Interviewer: A tyrosine sits on a loop of this target, its aromatic ring within a binder's reach. The target is L-rhamnose mutarotase, a bacterial enzyme that interconverts the two ring forms of the sugar L-rhamnose. The binder is a nanobody, and both chains are numbered sequentially from their first residue.
Target sequence: MERVASIMYLYPGNKEEYKKRHDELWPEMKEALKAHGAANYSIFLDEKTDTLFAYVEVEDKAIYDKIAETEICQKWWKYMAPIMKSNPNNSPVAVDLKEVFYLA
Starting nanobody: QVQLQESGGGLVQAGGSLRLSCVASGRTISDDQTVWFRQAPGKERKFVAAINGGVTYYAESVKGRFTISRDNAKNTVHLQMNSLKPEDTAVYYCHSFDVTRRIDYWGKGTQVTVSS

This is the structural model for those sequences.
């Protein structure tokens, strides 16, 4: 299992909407995450800065990254793009974080 | 220096139309997510419309009345606002994000006032 952490950027005024959309996560999107080896997926919000901190454990990062090629992930990105900073392909702008400490 | 400059705001009667423009200088914004926000006095800045990768998005309160579009030759994003209501009164801000440099650019805003 690889531990992957990143930050993403929510647009102002969308804290409740972001949570609502994830509470109502589309079943097909949930299945796509599982099929690509994702587990223990948490997203934390710094309400003061509108910064999202994502943590996920993946079986294989290269396989997990192929989720981007699925139709369902591209639909989810289009759905989320208006409320957060997004790349031209609608994926969220993300900064990968380096693991600097691990205690099992 | 990179700048976004909004124009096209003003005073208009309810039912009228305005066309806002956001002109970028200092960099090309054709590949950016470009977003119009609005802020009424004493309220949070709220999403109005966005254009990203040729796809457009609208807040529910403006669907069917507002149209966002991009003119890449002029490095400009427009917001056509039809059937304006007093509730649309706000300062309208243009926002663009430079993905490569991870820099937010905001315009200074343009006032839209819709009289009843």
């Amino acid at each position: 299992m690889e531990r992957v952490a990143s930050i993403m950027y929510l647009y102002p005024g969308n804290k409740e909407e972001y949570k609502k959309r994830h509470d109502e996560l589309w079943p097909e999107m949930k299945e796509a995450l599982k099929a690509h080896g994702a587990a223990n997926y948490s997203i934390f919000l710094d309400e003061k800065t509108d910064t999202l901190f994502a943590y996920v454990e993946v079986e294989d990062k290269a396989i997990y990254d192929k989720i981007a090629e699925t139709e369902i992930c591209q639909k989810w990105w289009k759905y989320m793009a208006p409320i957060m900073k997004s790349n031209p392909n609608n994926s969220p702008v993300a900064v990968d974080l380096k693991e600097v400490f691990y205690l099992a | 220096q990179v700048q976004l400059q909004e124009s096209g705001g003003g005073l208009v009667q309810a039912g009228g139309s305005l066309r806002l423009s956001c002109v970028a200088s200092g960099r090309t914004i054709s590949d950016d997510q470009t977003v119009w926000f609005r802020q009424a006095p004493g309220k949070e800045r709220k999403f109005v419309a966005a254009i990203n990768g040729g796809v457009t998005y609208y807040a529910e309160s403006v669907k069917g009345r507002f149209t966002i579009s991009r003119d890449n030759a002029k490095n400009t994003v427009h917001l056509q606002m039809n059937s304006l209501k007093p509730e649309d009164t706000a300062v309208y801000y243009c926002h663009s994000f430079d993905v490569t440099r991870r820099i937010d650019y905001w315009g200074k805003g343009t006032q839209v006032t819709v009289s009843s």
What surrounds that tyrosine in the starting complex?

Designer: It is Y11 of the target, and the binder's Q33, V35, F37 and H95 gather around it. Nearby, the target offers a helix end with K78, A81 and P82, then a loop running from M84 through K85, S86, N87 and P88 to N90. The binder's N52 and Y57 reach toward N90, while F97 and D104 meet K85. All of this is computed, not measured: the structures are models, and each change in binding reflects how a structure prediction model rates that variant's interface. Whether any of these designs really binds is unknown.

Interviewer: Start with Q33Y/R102V. Q33 is in CDR1, R102 in CDR3. What happens?

Designer: Predicted binding is reduced, so the starting design remains the running best. Q33 hydrogen-bonds to Y11 and, through its side chain, to the backbone of A81 and M84. R102 lies against V95 of the target. Neither new side chain is placed reliably, so their contacts are unknown. One inference is that tyrosine, bulkier and without an amide, cannot replace Q33's hydrogen bonds. The pair doesn't show how much R102V matters.

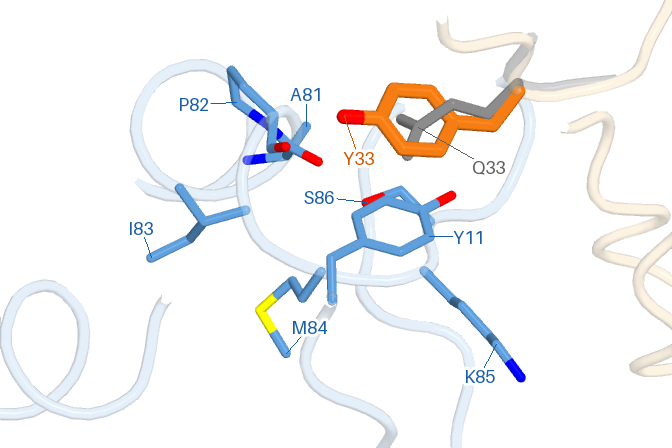
Q33Y laid onto the earlier design's pose, with the old side chain gray, the new one orange, and target residues including Y11, A81, M84 and S86 blue. In every panel, a dashed line is a polar contact in that particular model; the discussion ignores those that don't recur across predictions.

Interviewer: Now N52H/F97Y, one substitution in CDR2 and one in CDR3.

Designer: This mutant is expected to be a weaker binder than the running best, and neither substitution is kept. N52 hydrogen-bonds to the backbone of N87 and also to N90, while F97 rests against K85 and V93. The model gives no trustworthy position for H52 or Y97. Histidine's ring perhaps cannot stand in for the compact amide of asparagine, though F97Y may share the blame.

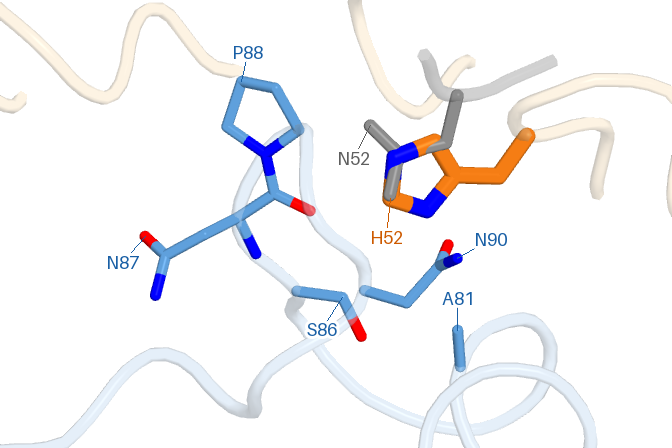
N52H beside target residues S86, N87, P88 and N90.

Interviewer: What about D31N/N52G, which removes a charge in CDR1 and a side chain in CDR2?

Designer: Predicted binding is reduced again, and the starting design stays in place. D31 only grazes P88 at this stage, whereas N52 holds the N87 backbone and N90. Neither N31 nor G52 is positioned with confidence. Glycine has no side chain with which to make N52's hydrogen bonds, which is a likely reason for the loss, but the two substitutions aren't separated.

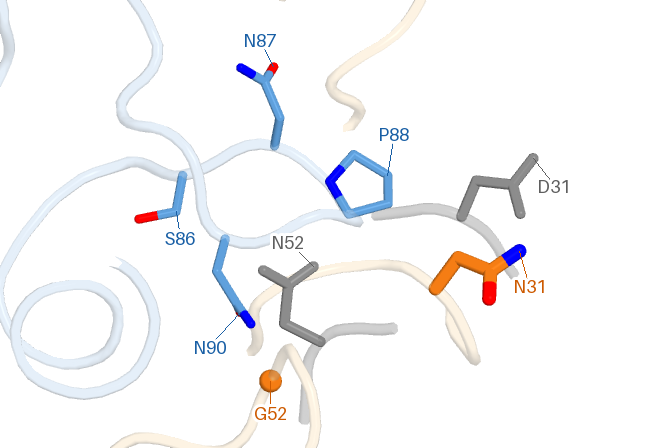
N52G and D31N beside target residues S86, N87, P88 and N90.

Interviewer: Next, N52K/F97E. Both put a charge where there was none.

Designer: The running best doesn't change, because this mutant is expected to be a weaker binder. The contacts at stake are N52's hydrogen bonds to N90 and the N87 backbone, and F97's contact with K85 and V93. The new side chains have no dependable placement. Glutamate could in principle attract K85, but it is a poor match for the greasy side chain of V93; that is an inference, and N52K may matter as much.

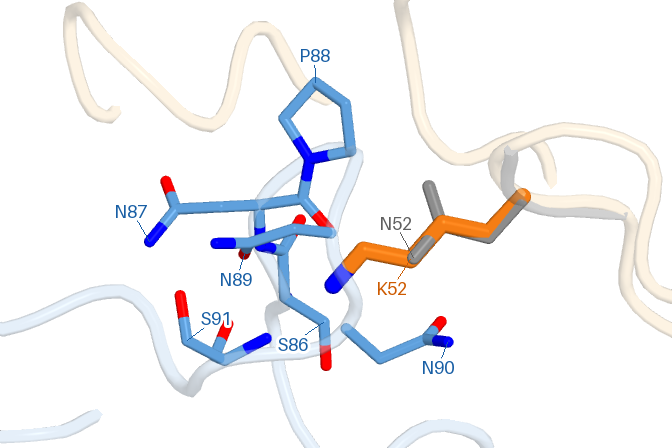
N52K laid onto the earlier design's pose, near target residues N87, P88 and N90.

Interviewer: Then T34M/Y57G. T34 is in CDR1, and Y57 is the CDR2 tyrosine facing the helix.

Designer: Predicted binding is improved, and both substitutions are carried forward. Y57 lies against K78 and P82 and hydrogen-bonds to N90; G57 gives nearly all of that up, just brushing P82. Position 34 has no lasting contact with the target before or after. Other residues gain: Q33 adds a hydrogen bond to the backbone of S86, F37 meets P12, and V55 now rests on K78. Possibly, losing the bulky tyrosine makes room for closer contact by its neighbors. T34M could also contribute.

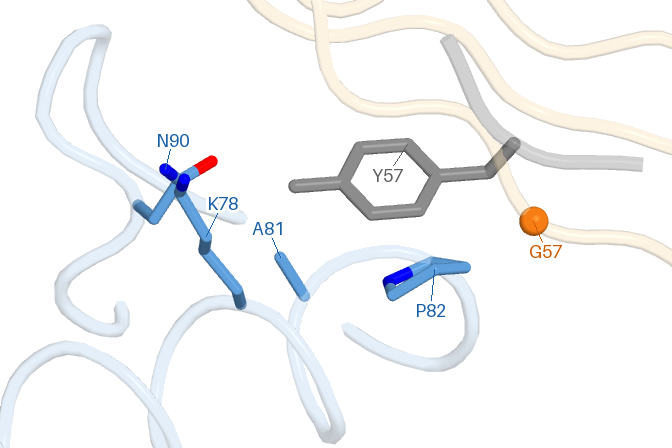
Y57G beside target residues K78, A81, P82 and N90.

Interviewer: On that new running best, try V55A/R102L, which trims a CDR2 side chain and swaps arginine for leucine in CDR3.

Designer: Predicted binding is unchanged, so neither substitution is adopted here. A55 still sits against K78, as V55 does. R102 has only a fleeting contact with A94 and V95, and L102 has an equally slight one with V93. With so little altered at the interface, a flat result is unsurprising, although two small opposite effects could also cancel.

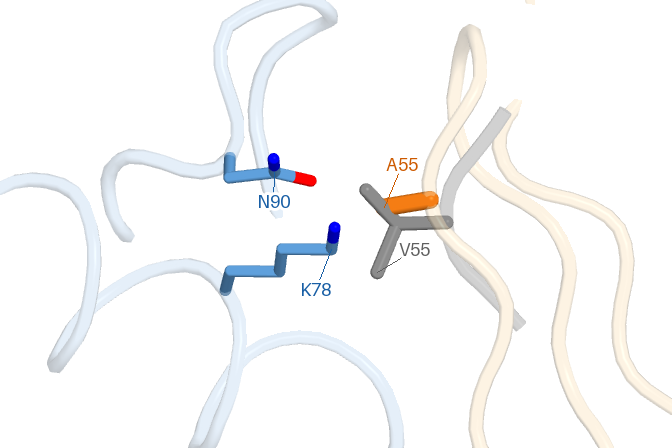
V55A beside target residues K78 and N90.

Interviewer: V55A comes up again, this time with a CDR1 change: I29F/V55A.

Designer: This one is expected to be a stronger binder, and it becomes the running best with both substitutions. A55 keeps the contact with K78. Position 29 doesn't steadily touch the target as isoleucine or as phenylalanine. The visible gain is elsewhere, where the framework residue F47 now rests on N14. The contacts don't explain how either substitution brings that about, and the pair leaves the credit undivided.

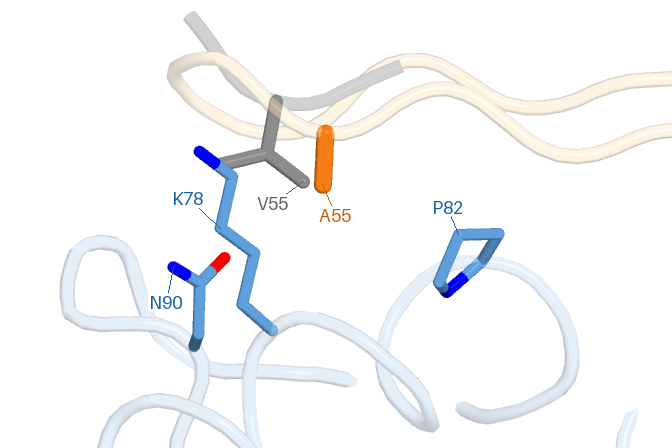
V55A beside target residues K78, P82 and N90.

Interviewer: Stay in CDR2 with G53N/T56I.

Designer: Predicted binding is greatly improved, and both substitutions join the running best. G53 has no lasting contact with the target. N53 hydrogen-bonds through its side chain to the backbone of P88, and through its own backbone to N90. I56 merely skims P82, just as T56 does. Around them, Q33 comes to rest on S86, the backbone of G54 hydrogen-bonds to K78, and A55 reaches P82. A polar side chain where glycine has none plausibly helps, but T56I arrives with it and may play a part.

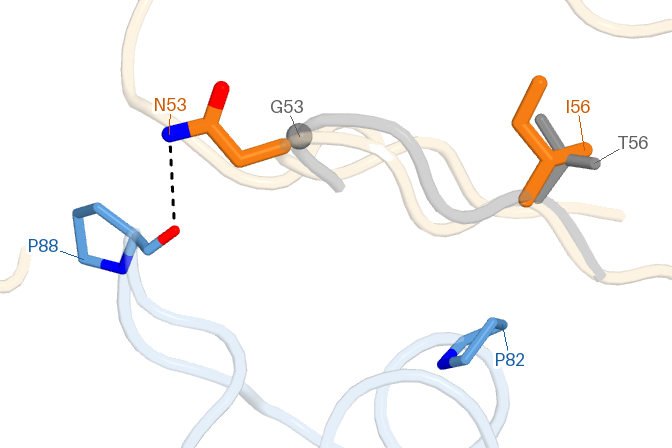
G53N and T56I beside target residues P82 and P88.

Interviewer: Back to CDR1 and CDR3, with Q33K/V99T.

Designer: Predicted binding is greatly reduced, and the running best stands. K33 still lies against Y11 and still hydrogen-bonds to the backbone of A81 and M84. It also bonds to S86, but loses Q33's hydrogen bonds to Y11 and to the S86 backbone. V99 sits against P88; T99 shifts to N87. Contacts between D31 and P88, F47 and N14, and the N53 backbone and N90 disappear too. Lysine's charged amine may be a poor substitute for a neutral amide here, though V99T clouds the reading.

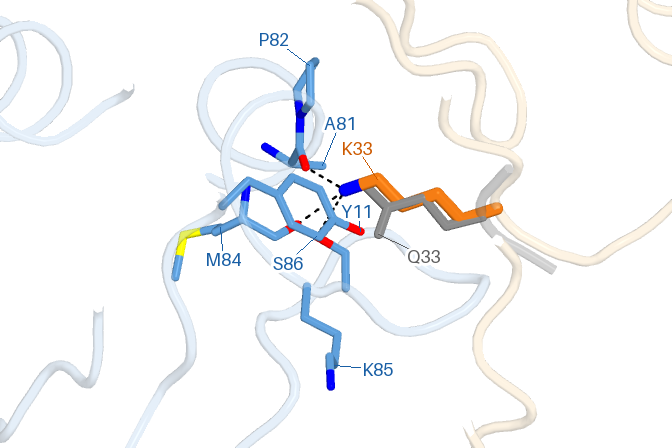
Q33K beside target residues Y11, A81, M84 and S86.

Interviewer: And N52K/R102I? N52K now meets a different background.

Designer: It is expected to be a much weaker binder, so nothing is carried forward. K52 is placed this time: it keeps a hydrogen bond to the N87 backbone and rests on S86 and P88, but the bond to N90 is gone. R102 loosely grazes Y9, V93 and V95, and I102 has no lasting contact. D31 leaves P88, Q33 leaves S86, and N53's backbone loses N90. Lysine is longer than asparagine and lacks its amide, which may explain the missing N90 contact. R102I may add to the damage.

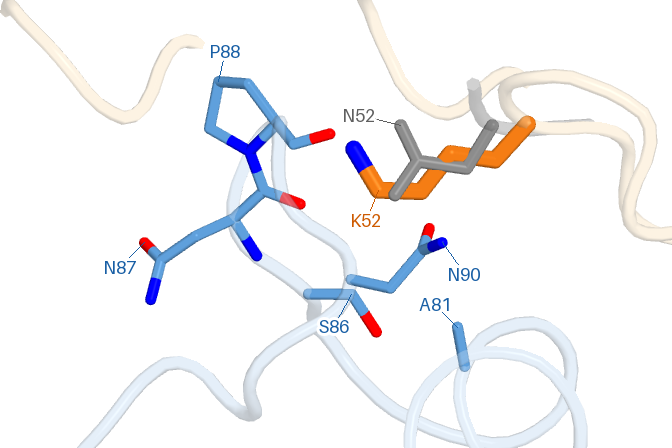
N52K beside target residues S86, N87, P88 and N90.

Interviewer: Consider N53S/I56T. Serine is smaller but still polar, and threonine is what the starting design has at 56.

Designer: Predicted binding is greatly reduced, leaving the running best as it is. S53 keeps the backbone hydrogen bond to N90 but loses the side-chain bond to the backbone of P88. At 56, the slight contact with P82 looks the same with either residue. Q33 also loses S86, and V99 loses P88. Serine's shorter side chain may simply not reach as asparagine's does, but I56T isn't ruled out as a cause.

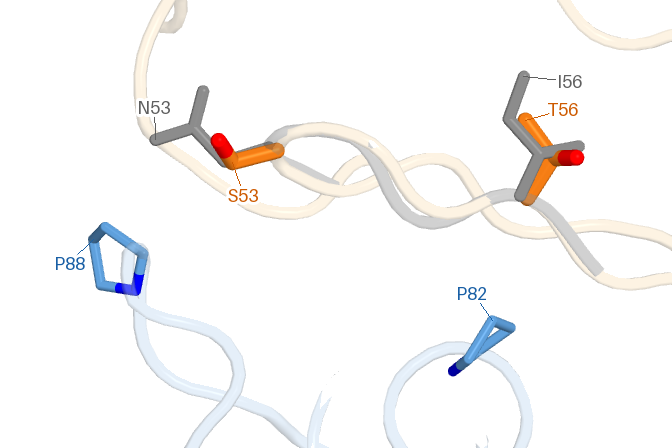
N53S and I56T beside target residues P82 and P88.

Interviewer: Q33F/A50Y puts two large aromatic residues into the binding surface.

Designer: This mutant is expected to be a much weaker binder, and the running best holds. Q33 is bonded to Y11 and to the backbone of A81, M84 and S86, while A50 sits snugly against P82. The model cannot settle either new side chain. Phenylalanine has no polar group with which to replace Q33's hydrogen bonds, a probable cost. Tyrosine is also far larger than A50, and the pair doesn't say which change hurts more.

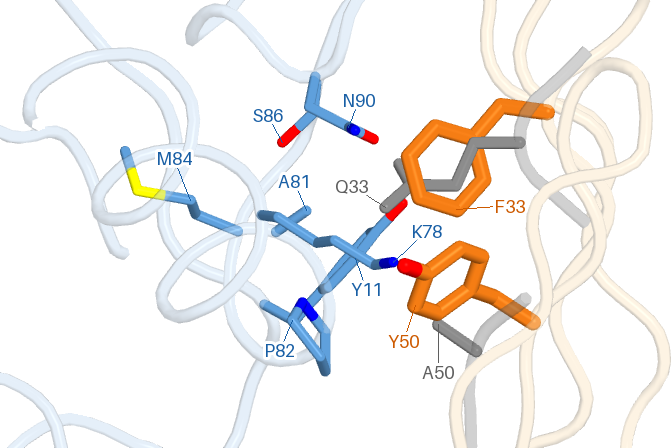
Q33F and A50Y beside target residues Y11, A81, P82 and S86.

Interviewer: How does I56S/R102Q do? It makes position 56 polar and takes the charge off 102.

Designer: Predicted binding falls greatly, and both substitutions are dropped. The direct contacts hardly explain it: S56 skims P82 as I56 does, and Q102 merely loses R102's loose contact with Y9, V93 and V95. The larger losses are elsewhere, in D31's contact with P88, the backbone hydrogen bond between F47 and P12, and N52's bond to the N87 backbone. Which substitution disturbs them is unclear.

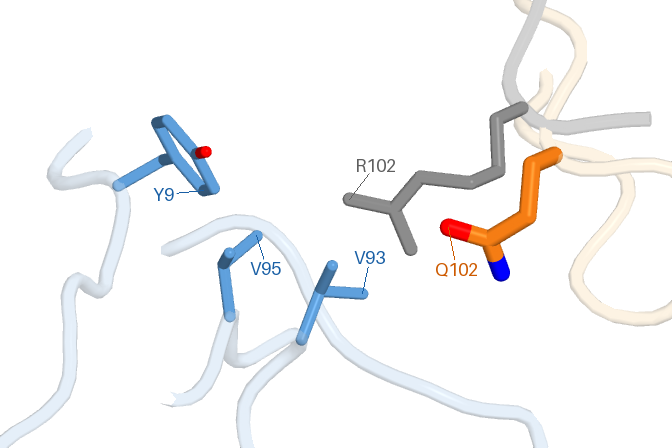
R102Q beside target residues Y9, V93 and V95.

Interviewer: D31N/D104F removes two negative charges, one in CDR1 and one in CDR3.

Designer: It is expected to be a much weaker binder than the running best, which remains unchanged. N31 still rests on P88, as D31 does. D104 forms a salt bridge with K85, whereas F104 can only lie against that lysine. Q33 also loses S86, and F47 loses both P12 and N14. Losing the charge pairing with K85 is a reasonable suspect, although D31N is present too.

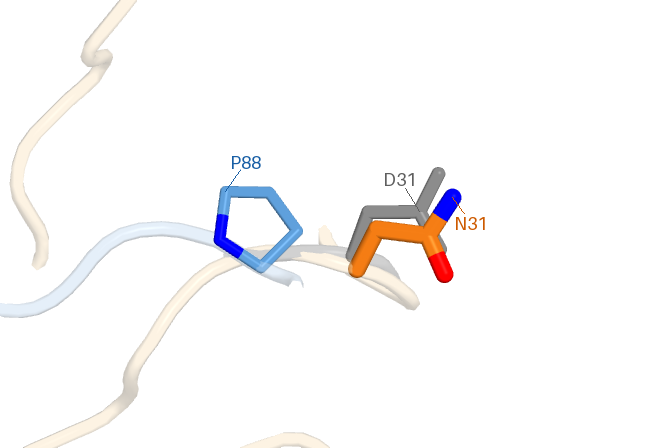
D31N beside target residue P88.

Interviewer: Reverse the charge instead, and add another nearby: D31K/N53R.

Designer: Predicted binding is again greatly reduced, and neither substitution is retained. K31 has only a faint contact with P88, where D31 sits firmly. R53 keeps its backbone bond to N90 but not the side-chain bond to the P88 backbone. Arginine is larger than asparagine and charged, so it may not fit the same role, but D31K could be just as costly.

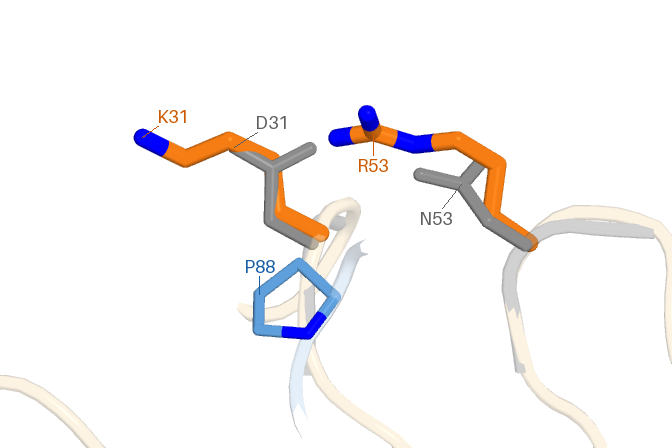
N53R and D31K beside target residue P88.

Interviewer: Now G54D/I56P, both in CDR2.

Designer: The mutant is expected to be a much weaker binder, so the running best keeps its glycine and isoleucine. G54 uses its backbone to hydrogen-bond to K78, and I56 lightly touches P82. Neither replacement has a reliable modelled position. Aspartate might be drawn to K78 by charge, but it also adds bulk where glycine has none, which could disturb the backbone contact. I56P may be responsible instead.

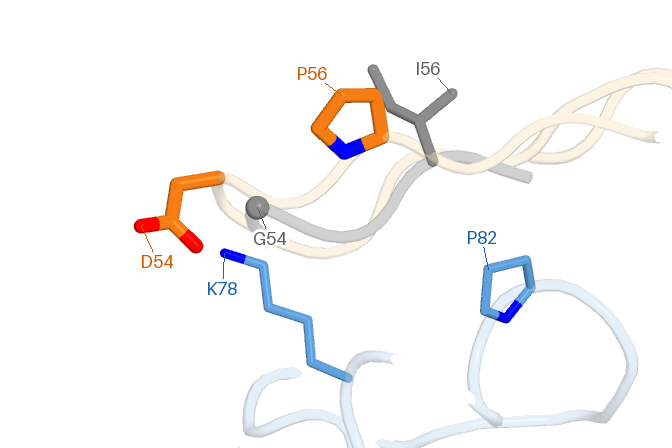
G54D and I56P beside target residues K78 and P82.

Interviewer: D31K/G57Q gives position 57 a long polar side chain again.

Designer: Predicted binding is greatly reduced, and the running best is kept. Q57 makes plenty of contact: it hydrogen-bonds to R21 and to the backbone of Y79, and it rests on P82. H95 also regains Y11. Yet Q33 loses its contacts with S86, F47 leaves Y11, and K31 holds P88 only weakly. Perhaps the larger side chain at 57 gains its own contacts at its neighbors' expense, but D31K may equally be the cause.

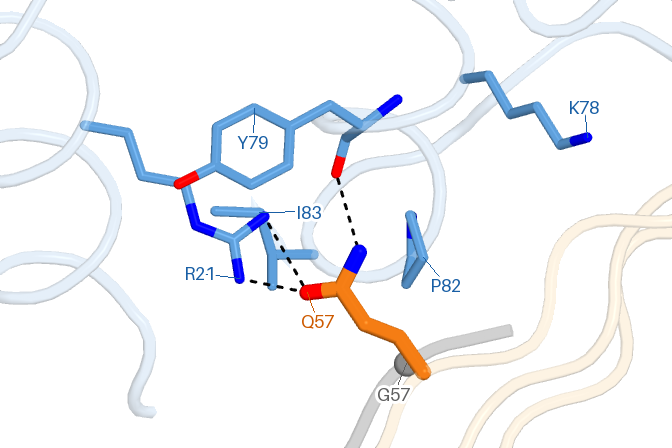
G57Q beside target residues R21, K78, Y79 and P82.

Interviewer: And V99L/R102G, both in CDR3?

Designer: This is expected to be a much weaker binder, and it is not adopted. L99 still rests on P88 and adds N87, so its own contacts look sound. G102 loses the loose touch R102 has with Y9, V93 and V95, and D31 no longer meets P88. Those changes seem too modest to account for so large a drop, and the contacts offer no clear reason.

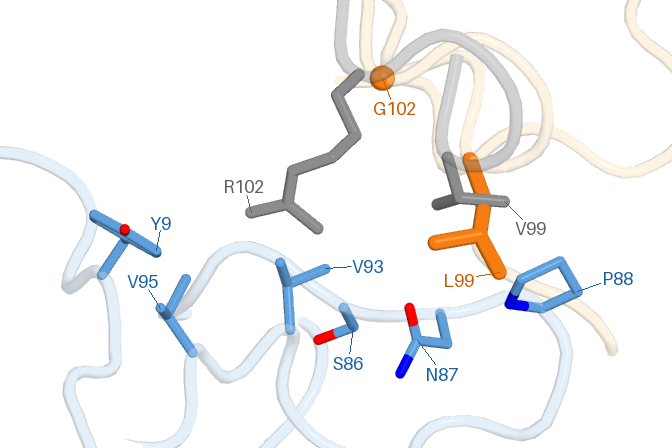
V99L and R102G beside target residues N87, P88, V93 and V95.

Interviewer: Which design is the overall best, and what does it carry?

Designer: It is the mutant completed by G53N/T56I. Relative to the starting design it carries I29F/T34M/G53N/V55A/T56I/Y57G, and its predicted binding is greatly improved.
Final nanobody: QVQLQESGGGLVQAGGSLRLSCVASGRTFSDDQMVWFRQAPGKERKFVAAINNGAIGYAESVKGRFTISRDNAKNTVHLQMNSLKPEDTAVYYCHSFDVTRRIDYWGKGTQVTVSS

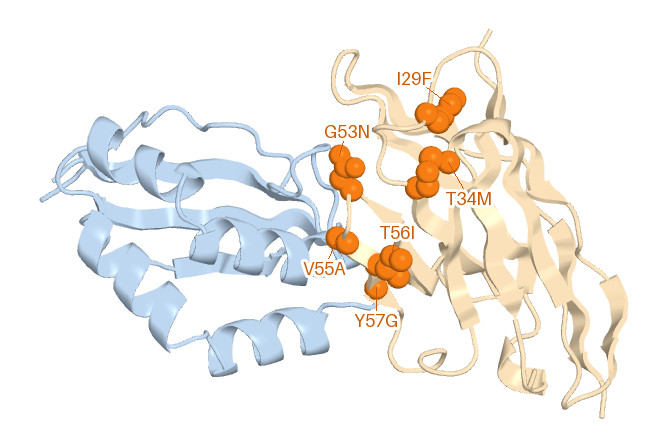
The whole final complex, with the target pale blue, the nanobody pale orange, and the side chains that differ from the start shown as orange spheres.

Interviewer: So what does this target want from a binder?

Designer: The predictions favor a neutral amide at 33, in reach of Y11 and the backbone of A81, M84 and S86. Tyrosine, lysine and phenylalanine all accompany losses there. They also favor asparagine at 52, for N90 and the N87 backbone; histidine, glycine and lysine all fare worse. Asparagine at 53 suits the P88 backbone, and neither serine nor arginine keeps that bond. Each of these substitutions comes with a partner, so the evidence is consistent rather than isolated.

Against K78 and P82, the predictions favor small residues: alanine at 50 and 55, and glycine at 54 and 57. Valine also works at 55, and a larger residue at 57 can make more contacts without a better prediction. Isoleucine at 56 belongs to the best design, though its direct contact is slight.

For K85, an acid at 104 is the natural partner, and F97 covers the lysine and V93. Keeping D31 and V99 near P88 looks prudent, though neither is tested alone. V35, F37 and F47 supply greasy contact around Y11 and are never varied. Position 102 is less clear: leucine appears in a mutant with unchanged predicted binding, while other replacements appear only in weaker ones.

What to avoid, then, is bulk against the helix end, and swapping the amides at 33, 52 and 53 for charged, aromatic or shorter side chains. One blemish remains in the best design: the binder's E60 lies close to the target's E17, and like charges repel. No mutant here tests a change at E60, so whether altering it would help is an open question.